Interviewer: The target is a PIG-L family deacetylase from Streptococcus.

Target sequence: MVMSDNTKYIFLSPHLDDAIFSCGDYISKLTSEGEIVLVITIFSGYPLSQQLQPSAKQFHKLCNLGKYPIEERKKEDRLACERLQCDFRHLSYYECLYRKDRNGNFLYRHIYSELKNEDTLKNDIIKELLMHLDDKCVVYCPLSLGDHVDHVFVNSIGRALEFMRYKVIYYEDFPYVSDSSMVSYMGKTKELKMYQEELDEKHYIDRISSILCYKSQILIIWKSVEKLLNNIKELYLRNGAAYSIRFWIKK

Starting minibinder sequence: MSRERLEEELERVREELDETQKELIDVAREKKDNEEFLRELVRILNRFFDAMAEANRIEDEDERLRRLIEAKRDLDRELREFIRRWRNR

Predicted complex (target, then binder):
Amino acid sequence: MVMSDNTKYIFLSPHLDDAIFSCGDYISKLTSEGEIVLVITIFSGYPLSQQLQPSAKQFHKLCNLGKYPIEERKKEDRLACERLQCDFRHLSYYECLYRKDRNGNFLYRHIYSELKNEDTLKNDIIKELLMHLDDKCVVYCPLSLGDHVDHVFVNSIGRALEFMRYKVIYYEDFPYVSDSSMVSYMGKTKELKMYQEELDEKHYIDRISSILCYKSQILIIWKSVEKLLNNIKELYLRNGAAYSIRFWIKK
Amino acid sequence: MSRERLEEELERVREELDETQKELIDVAREKKDNEEFLRELVRILNRFFDAMAEANRIEDEDERLRRLIEAKRDLDRELREFIRRWRNR
């Protein structure tokens, strides 16, 4: 009884990096305060031998800047979680461009496709996630800004967990939040209320440190450290505080 | 300097800075757990962000381009010195 009273903070990450990119400063705050944090990456499986569709080949090439296969991305994620002093779990489900229907046809030609019915996969993922949850946990999941199919998928998992009466909080997908239209943003938040957590410079430094573990992703997304830090600074300015993070929760 | 020459110079400086930033990523992975390193890097980048914000307020397009070029040159110089100092530790 005494040993089970601590809150457990669960961050759902669609891919290797997403939760750290979006929430690394807040994760730093939680772990520096002695809280238990677990980052679960959902779509970190990799098909060993499969014919890849053209868009998957292009994505694979971008993620595979010669020296950075999916196993190297897992190492980068481990280093980032180690830096933030949080636990991690890499689940074995496949990213959207690898997924096929019962006839062997690819479900998605593009990462921004409309989410299709994948109830069996969704139920399998929820069953695995429930092994990590209890009545005192708080689950953070992406708001799905930017409309990547897998972010929308994980958001729908968060909505299902919320329906099952777990406490679910929605984080803004970084860096997608910087480019989201007001219409899209309002659509994603219309039944939610906002709140902000205050942070400090140490948490900001820790976010930078943990993001820097994902070397290949920085070059693809921002191409430079200066653009990365500018994106973060712009969000703090939007929030109206020197260091802060915005979250969304049901009304 | 003509508008065309300013635009060519900006591209050249951008390419030089891109090279420096690739090197920076490698050093940053080695030094990511060193708070002195990260705080100094943040200070360097904050000076650059301030210079870029000031340059972007300038209405004259040629003067704005000159100030953007200067800010990027200053950043490249500061980052190269920063990388050199930290590699020698």

Designer: Every structure and outcome here is computed, so each is a plausible prediction that no measurement has confirmed.

Interviewer: The first design has asparagine in place of the binder's Asp50, which forms a salt bridge with the target's Lys233. What happens?

Designer: It ranks far lower than the start, and the binder can no longer be placed reliably. Asparagine has a similar shape but no charge, so losing the salt bridge is the likely cause.

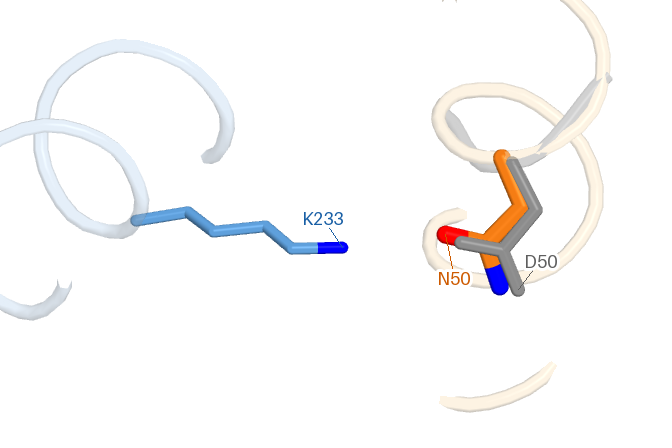
Asparagine in place of Asp50 near target Lys233, overlaid on the earlier pose, with the old side chain gray, the new one orange and target residues blue. Only one of the repeated predictions is pictured each time, with dashes for its possible hydrogen bonds; some don't hold up in repeat predictions, and the text doesn't count them.

Interviewer: What about glutamate in place of Gln21? That glutamine lies against the target's Ser224 and hydrogen-bonds to the Val225 backbone and to both backbone and side chain of Glu226.

Designer: A large predicted loss, with no dependable binding position. Glutamate cannot donate hydrogen bonds as glutamine does, and its charge probably repels Glu226.

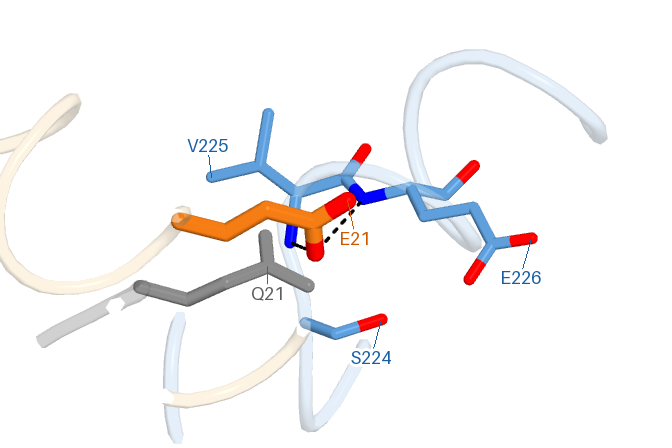
Glutamate in place of Gln21, beside target Ser224, Val225 and Glu226.

Interviewer: And glutamine in place of Lys32? This binder loop residue touches the target's Cys213 and makes a backbone hydrogen bond to Ser209.

Designer: It comes out far behind in the prediction, and where it docks is uncertain. A backbone bond needs no particular side chain, so lysine's length or charge may be what matters.

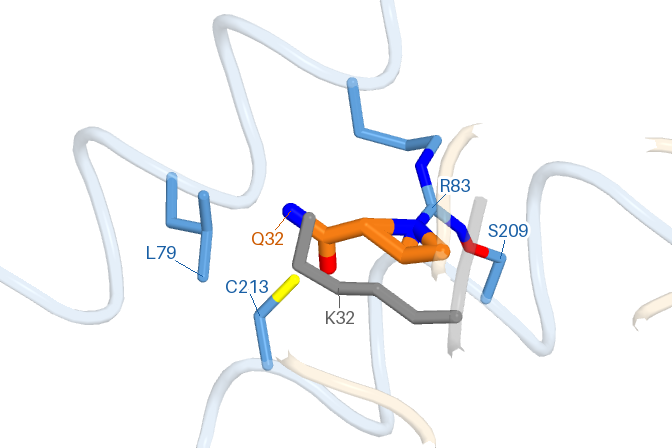
Glutamine in place of Lys32, with target Leu79, Arg83, Ser209 and Cys213.

Interviewer: How does histidine fare in place of Gln21, with its contacts from Ser224 to Glu226 on the target?

Designer: That is expected to reduce affinity sharply, and no trustworthy complex emerges. Histidine can form hydrogen bonds, but its rigid ring probably cannot reproduce glutamine's geometry.

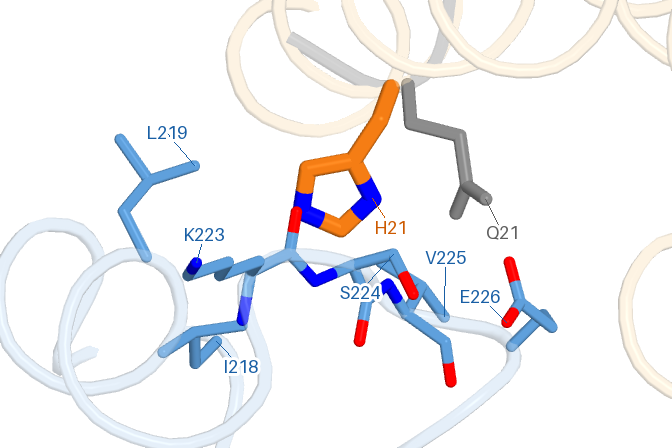
Histidine in place of Gln21, overlaid on the earlier pose near target Ser224, Val225 and Glu226.

Interviewer: Next is glutamine in place of Arg29, on the binder's first helix, where arginine rests against the target's Lys215.

Designer: A large predicted gain makes this the best design so far. Gln29 hydrogen-bonds to the backbone of the target's Leu212 and Cys213, while the backbones of binder residues 28, 29 and 31 bond to the target's Arg83. The binder's Lys32 loses its Ser209 and Cys213 contacts, and Glu35 its salt bridge to the target's Lys202. The new bonds, plus removing a positive charge beside Lys215, probably outweigh those losses.

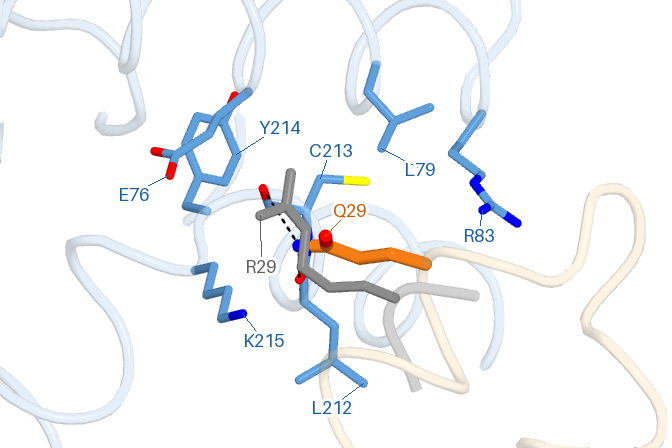
Glutamine in place of Arg29, among target Arg83, Leu212, Cys213 and Lys215.

Interviewer: Keeping Gln29, a design puts phenylalanine in place of Gln21 and glutamine in place of Lys31. The old residues hydrogen-bond to the target, Gln21 at Val225 and Glu226, and Lys31 at Arg83.

Designer: The pair ranks far lower. The binder shifts, Phe21 meets the target's Trp222, Val225 and Leu228, and Gln31 finds no lasting partner. The bulky ring may displace the first helix, though neither swap can be blamed alone.

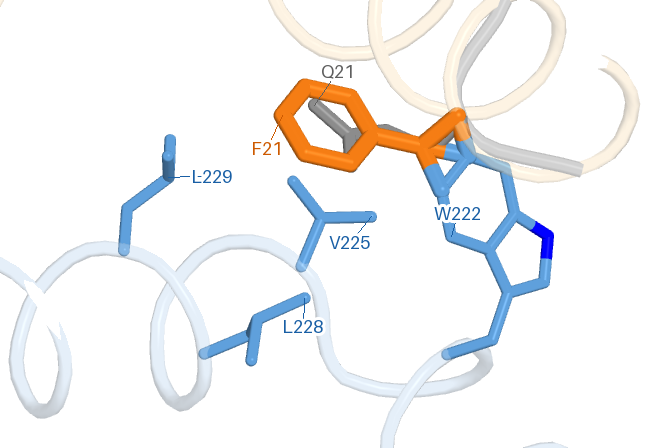
Phenylalanine in place of Gln21 near target Trp222, Val225 and Leu228, with the old binder overlaid on the new pose.

Interviewer: On the binder's second helix, Phe49 covers the target's Glu226, Leu229 and Asn230. What does glutamine do in its place?

Designer: It is predicted to be neutral, and Phe49 stays. Glutamine only grazes Glu226 and Asn230, but the binder's Gln29 and Leu45 now reach the target's Leu79 and Val225, which may compensate.

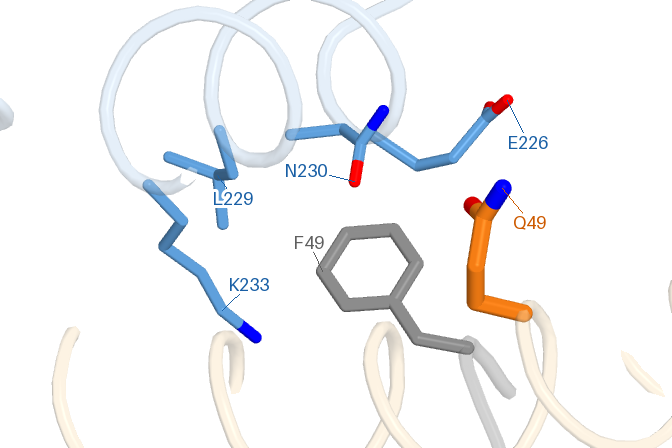
Glutamine in place of Phe49, facing target Glu226, Leu229, Asn230 and Lys233.

Interviewer: And valine in place of Phe49, over that same patch?

Designer: That is predicted to be strongly deleterious, leaving no reliable placement. Since glutamine is tolerated, losing the ring cannot be the whole reason. Valine is short and branches near the backbone, which may limit its reach and unsettle the helix.

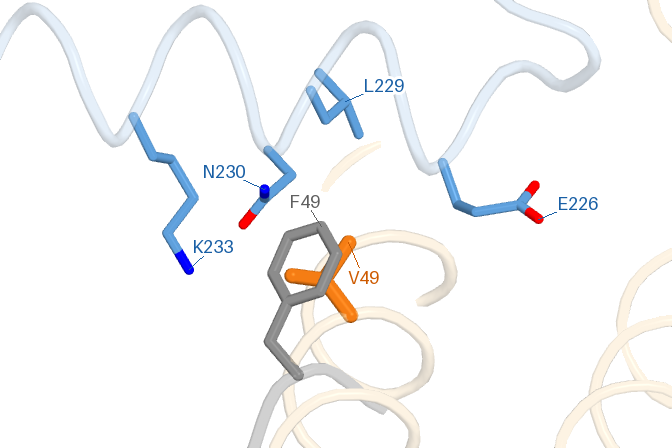
Valine in place of Phe49, facing target Glu226, Leu229, Asn230 and Lys233.

Interviewer: Now phenylalanine goes in place of both Gln29 and Leu75. Gln29 bonds to the target's Arg83, Leu212 and Cys213, while Leu75, on the binder's third helix, just brushes the target's Glu226.

Designer: This comes out ahead in the prediction and becomes the best design so far. Phe29 nestles against the target's Leu212, Lys215, Ile218 and Leu219, and Phe75 leans on Glu226. The binder's Lys32 regains its bond to the target's Ser209, although Gln21 loses its hydrogen bonds. A ring plausibly suits the largely nonpolar patch around Leu212, but the two swaps' contributions cannot be separated.

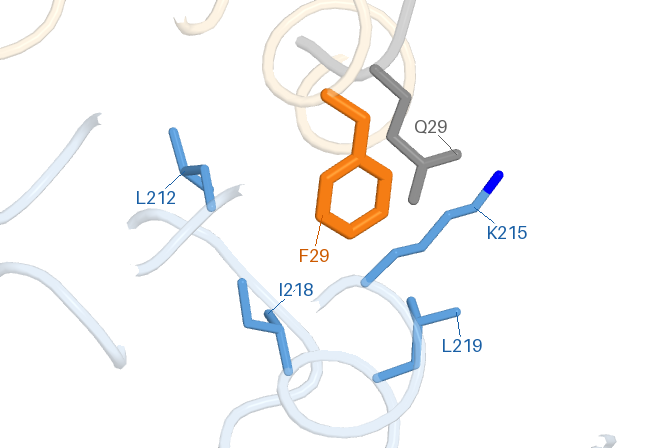
Phenylalanine in place of Gln29 near target Leu212, Lys215, Ile218 and Leu219, with the old binder overlaid on the new pose.

Interviewer: With both phenylalanines carried forward, Gln21 only skims the target's Ser224 and Glu226. What about glycine in its place?

Designer: It ranks lower. The binder moves, Gly21 hardly reaches the target's Val225, and the binder's Ile25 leaves Ser224 and Val225. New contacts form elsewhere, but glycine may loosen the helix and remove a side chain that helps position it.

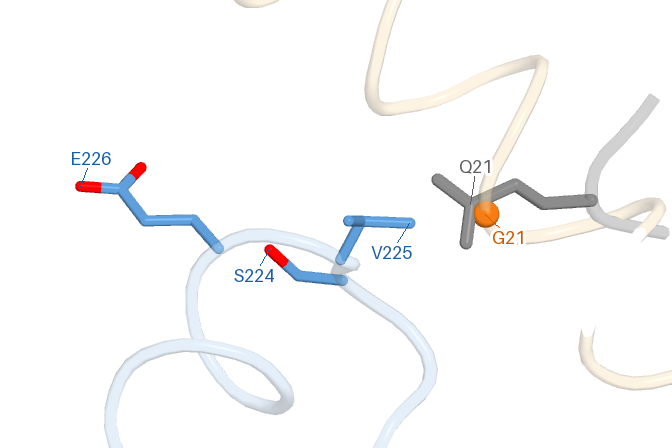
Glycine in place of Gln21, beside target Ser224, Val225 and Glu226.

Interviewer: What of tyrosine in place of Phe29, the ring against the target's Leu212, Lys215, Ile218 and Leu219?

Designer: A predicted loss. Tyrosine touches the target's Cys213 and Lys215, giving up the leucines and isoleucine. Its hydroxyl is probably costly to bury among those nonpolar side chains.

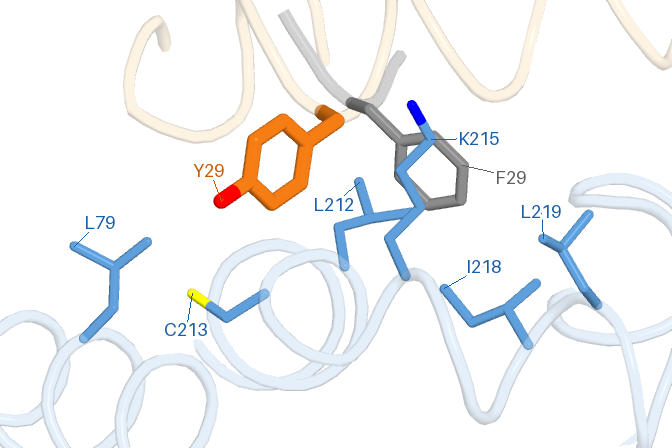
Tyrosine in place of Phe29, with target Leu212, Cys213, Lys215, Ile218 and Leu219.

Interviewer: And methionine in place of Gln21, which still lightly touches the target's Ser224 and Glu226?

Designer: It falls far behind in the prediction. Methionine contacts the target's Val225, but the binder shifts, pulling its Ile25 off Ser224 and Val225 and its Phe29 off Leu212. A nonpolar residue here may favor a position that suits the rest of the helix poorly.

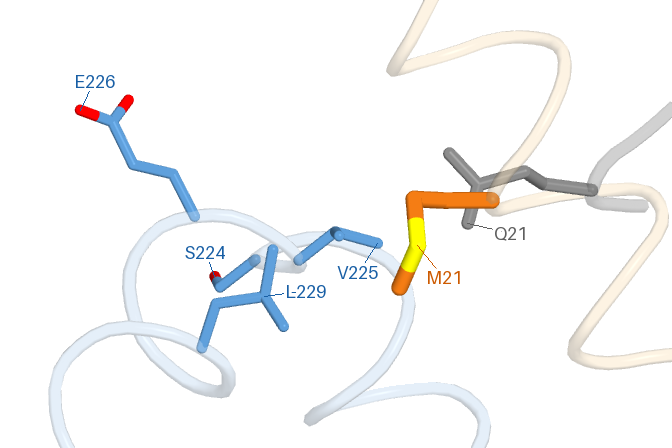
Methionine in place of Gln21, near target Ser224, Val225, Glu226 and Leu229.

Interviewer: How about arginine in place of Lys32? The lysine bonds through its backbone to the target's Ser209, touches Leu212 and Cys213, and sits near the like-charged Arg83.

Designer: The ranking is essentially unchanged, so lysine stays. Arginine keeps the Ser209, Leu212 and Cys213 contacts, suggesting that either long, positive side chain serves.

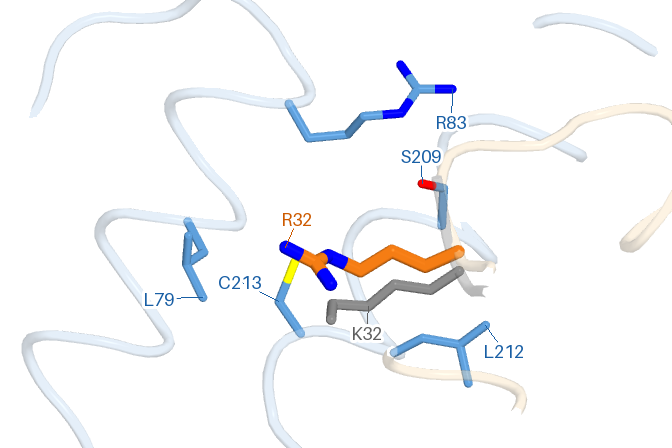
Arginine in place of Lys32, with target Arg83, Ser209, Leu212 and Cys213.

Interviewer: Next comes leucine in place of Ile25, on the first helix, which lies against the target's Ser224 and Val225.

Designer: That is expected to enhance affinity, giving the best design so far. Leu25 reaches the target's Ile218 and Lys223, while the binder's Gln21 and Leu24 settle against Glu226 and Val225, respectively. Moving the branch farther from the backbone probably improves the fit, and leucine generally suits helices better.

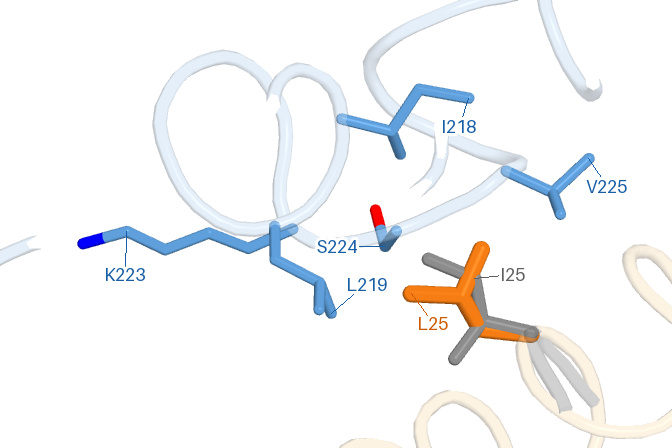
Leucine in place of Ile25, among target Ile218, Lys223, Ser224 and Val225.

Interviewer: With Leu25 kept, a design has arginine in place of Glu35 and alanine in place of Phe48. Those second-helix residues touch the target's Lys202 and Glu226, respectively.

Designer: Together they bring a large predicted loss. Arg35 gains a salt bridge to the target's Asp206, but Ala48 makes no consistent contact, and the first helix's contacts rearrange. Losing the ring may cost more than the bridge returns, though neither swap is assessed alone.

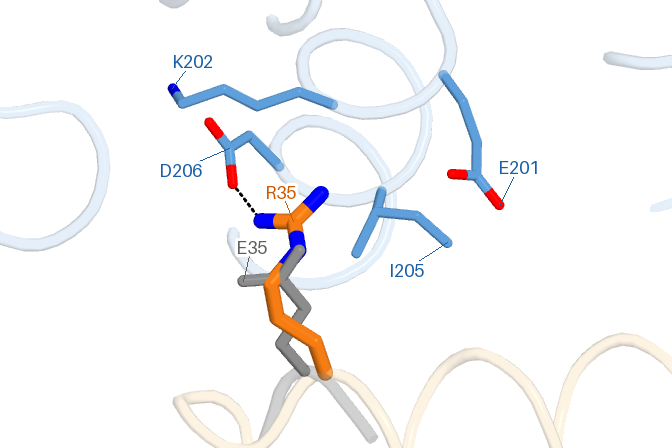
Arginine in place of Glu35, near target Glu201, Lys202, Ile205 and Asp206.

Interviewer: What does arginine in place of Lys32 do now that Leu25 is present? Lysine still meets the target's Ser209, Leu212 and Cys213.

Designer: Again it is predicted to be neutral and is not kept. Those contacts persist, supporting the idea that the two residues are interchangeable here, although the binder's Leu25 loses touch with the target's Lys223.

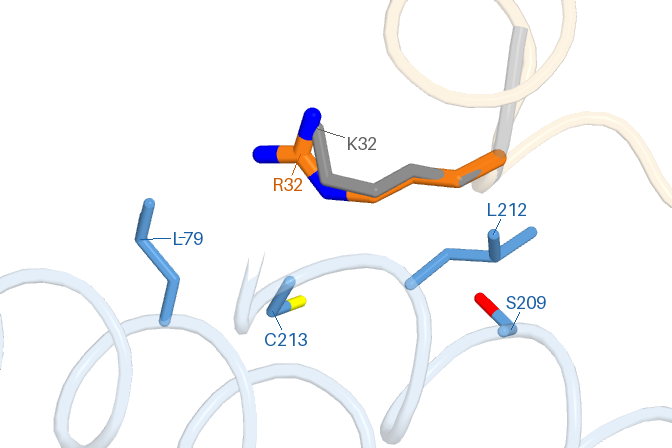
Arginine in place of Lys32, with target Leu79, Ser209, Leu212 and Cys213.

Interviewer: And isoleucine in place of Ala28, where the first helix meets the target's Leu212?

Designer: It ranks far lower. Isoleucine touches both Leu212 and Val225 on the target, but the binder's Leu24 loses Val225, and its Leu25 loses Ile218 and Lys223. The extra bulk probably props the helix away from the surface.

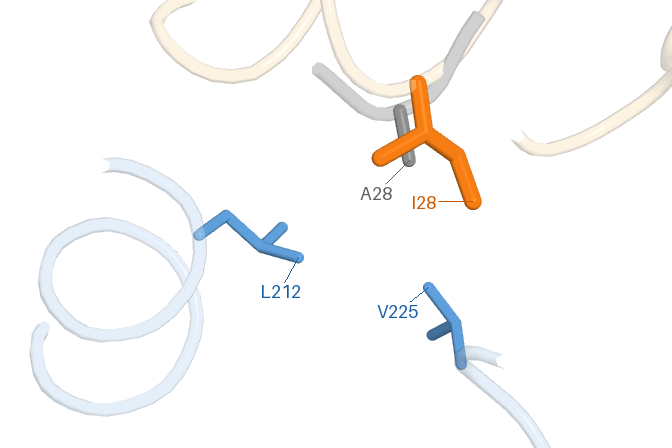
Isoleucine in place of Ala28, beside target Leu212 and Val225.

Interviewer: What about proline in place of Leu24, with isoleucine in place of Leu38? Leu24 contacts the target's Val225, and Leu38 its Ile205 and Ser209.

Designer: This is expected to reduce affinity greatly, and no reliable arrangement remains to inspect. Proline likely disrupts the first helix, but altered branching in the second could also contribute.

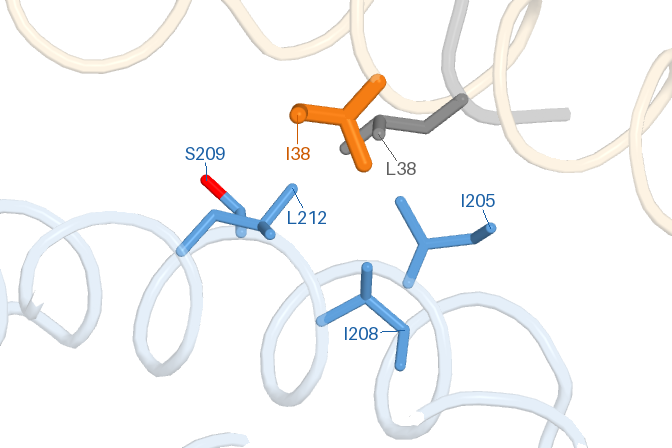
Isoleucine in place of Leu38, near target Ile205, Ile208, Ser209 and Leu212.

Interviewer: Which design is best overall?

Designer: The one with leucine in place of Ile25 and phenylalanine in place of both Arg29 and Leu75. It ranks far higher than the start, and its interface is predicted with confidence.

Final sequence: MSRERLEEELERVREELDETQKELLDVAFEKKDNEEFLRELVRILNRFFDAMAEANRIEDEDERLRRLIEAKRDFDRELREFIRRWRNR

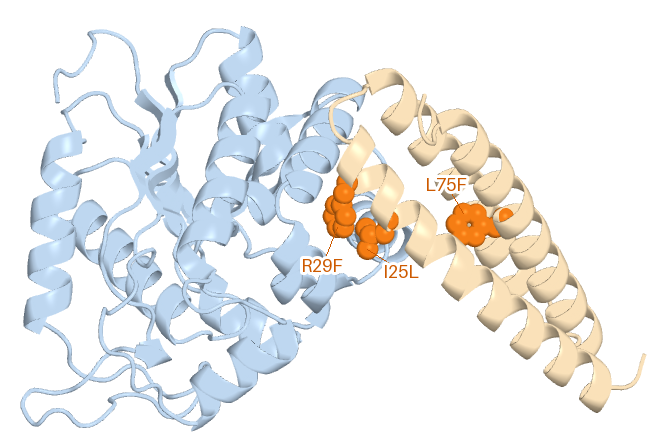
The final complex, with the target pale blue, the binder pale orange and side chains that differ from the start as orange spheres.

Interviewer: What does this target want from a binder?

Designer: The predictions favor a closely fitted, nonpolar face on the first helix: Leu24, Leu25, a small Ala28 and Phe29, against the target's Leu212, Ile218 and Val225. Glutamine at binder position 29 also ranks well above arginine. They favor glutamine at 21 over every alternative tried, and lysine or arginine at 32.

On the second helix, they favor a negative charge at 50 opposite the target's Lys233, and phenylalanine or glutamine at 49. The binder's Leu38 covers the target's Ile205, and its Phe48 and Phe75 meet Glu226, though their individual worth is unresolved.

The predictions argue against extra bulk at 28, arginine or tyrosine at 29, glutamine at 32, valine at 49 and, probably, proline within a contacting helix. They also disfavor swaps that win a local contact while pulling the rest of the helix out of position.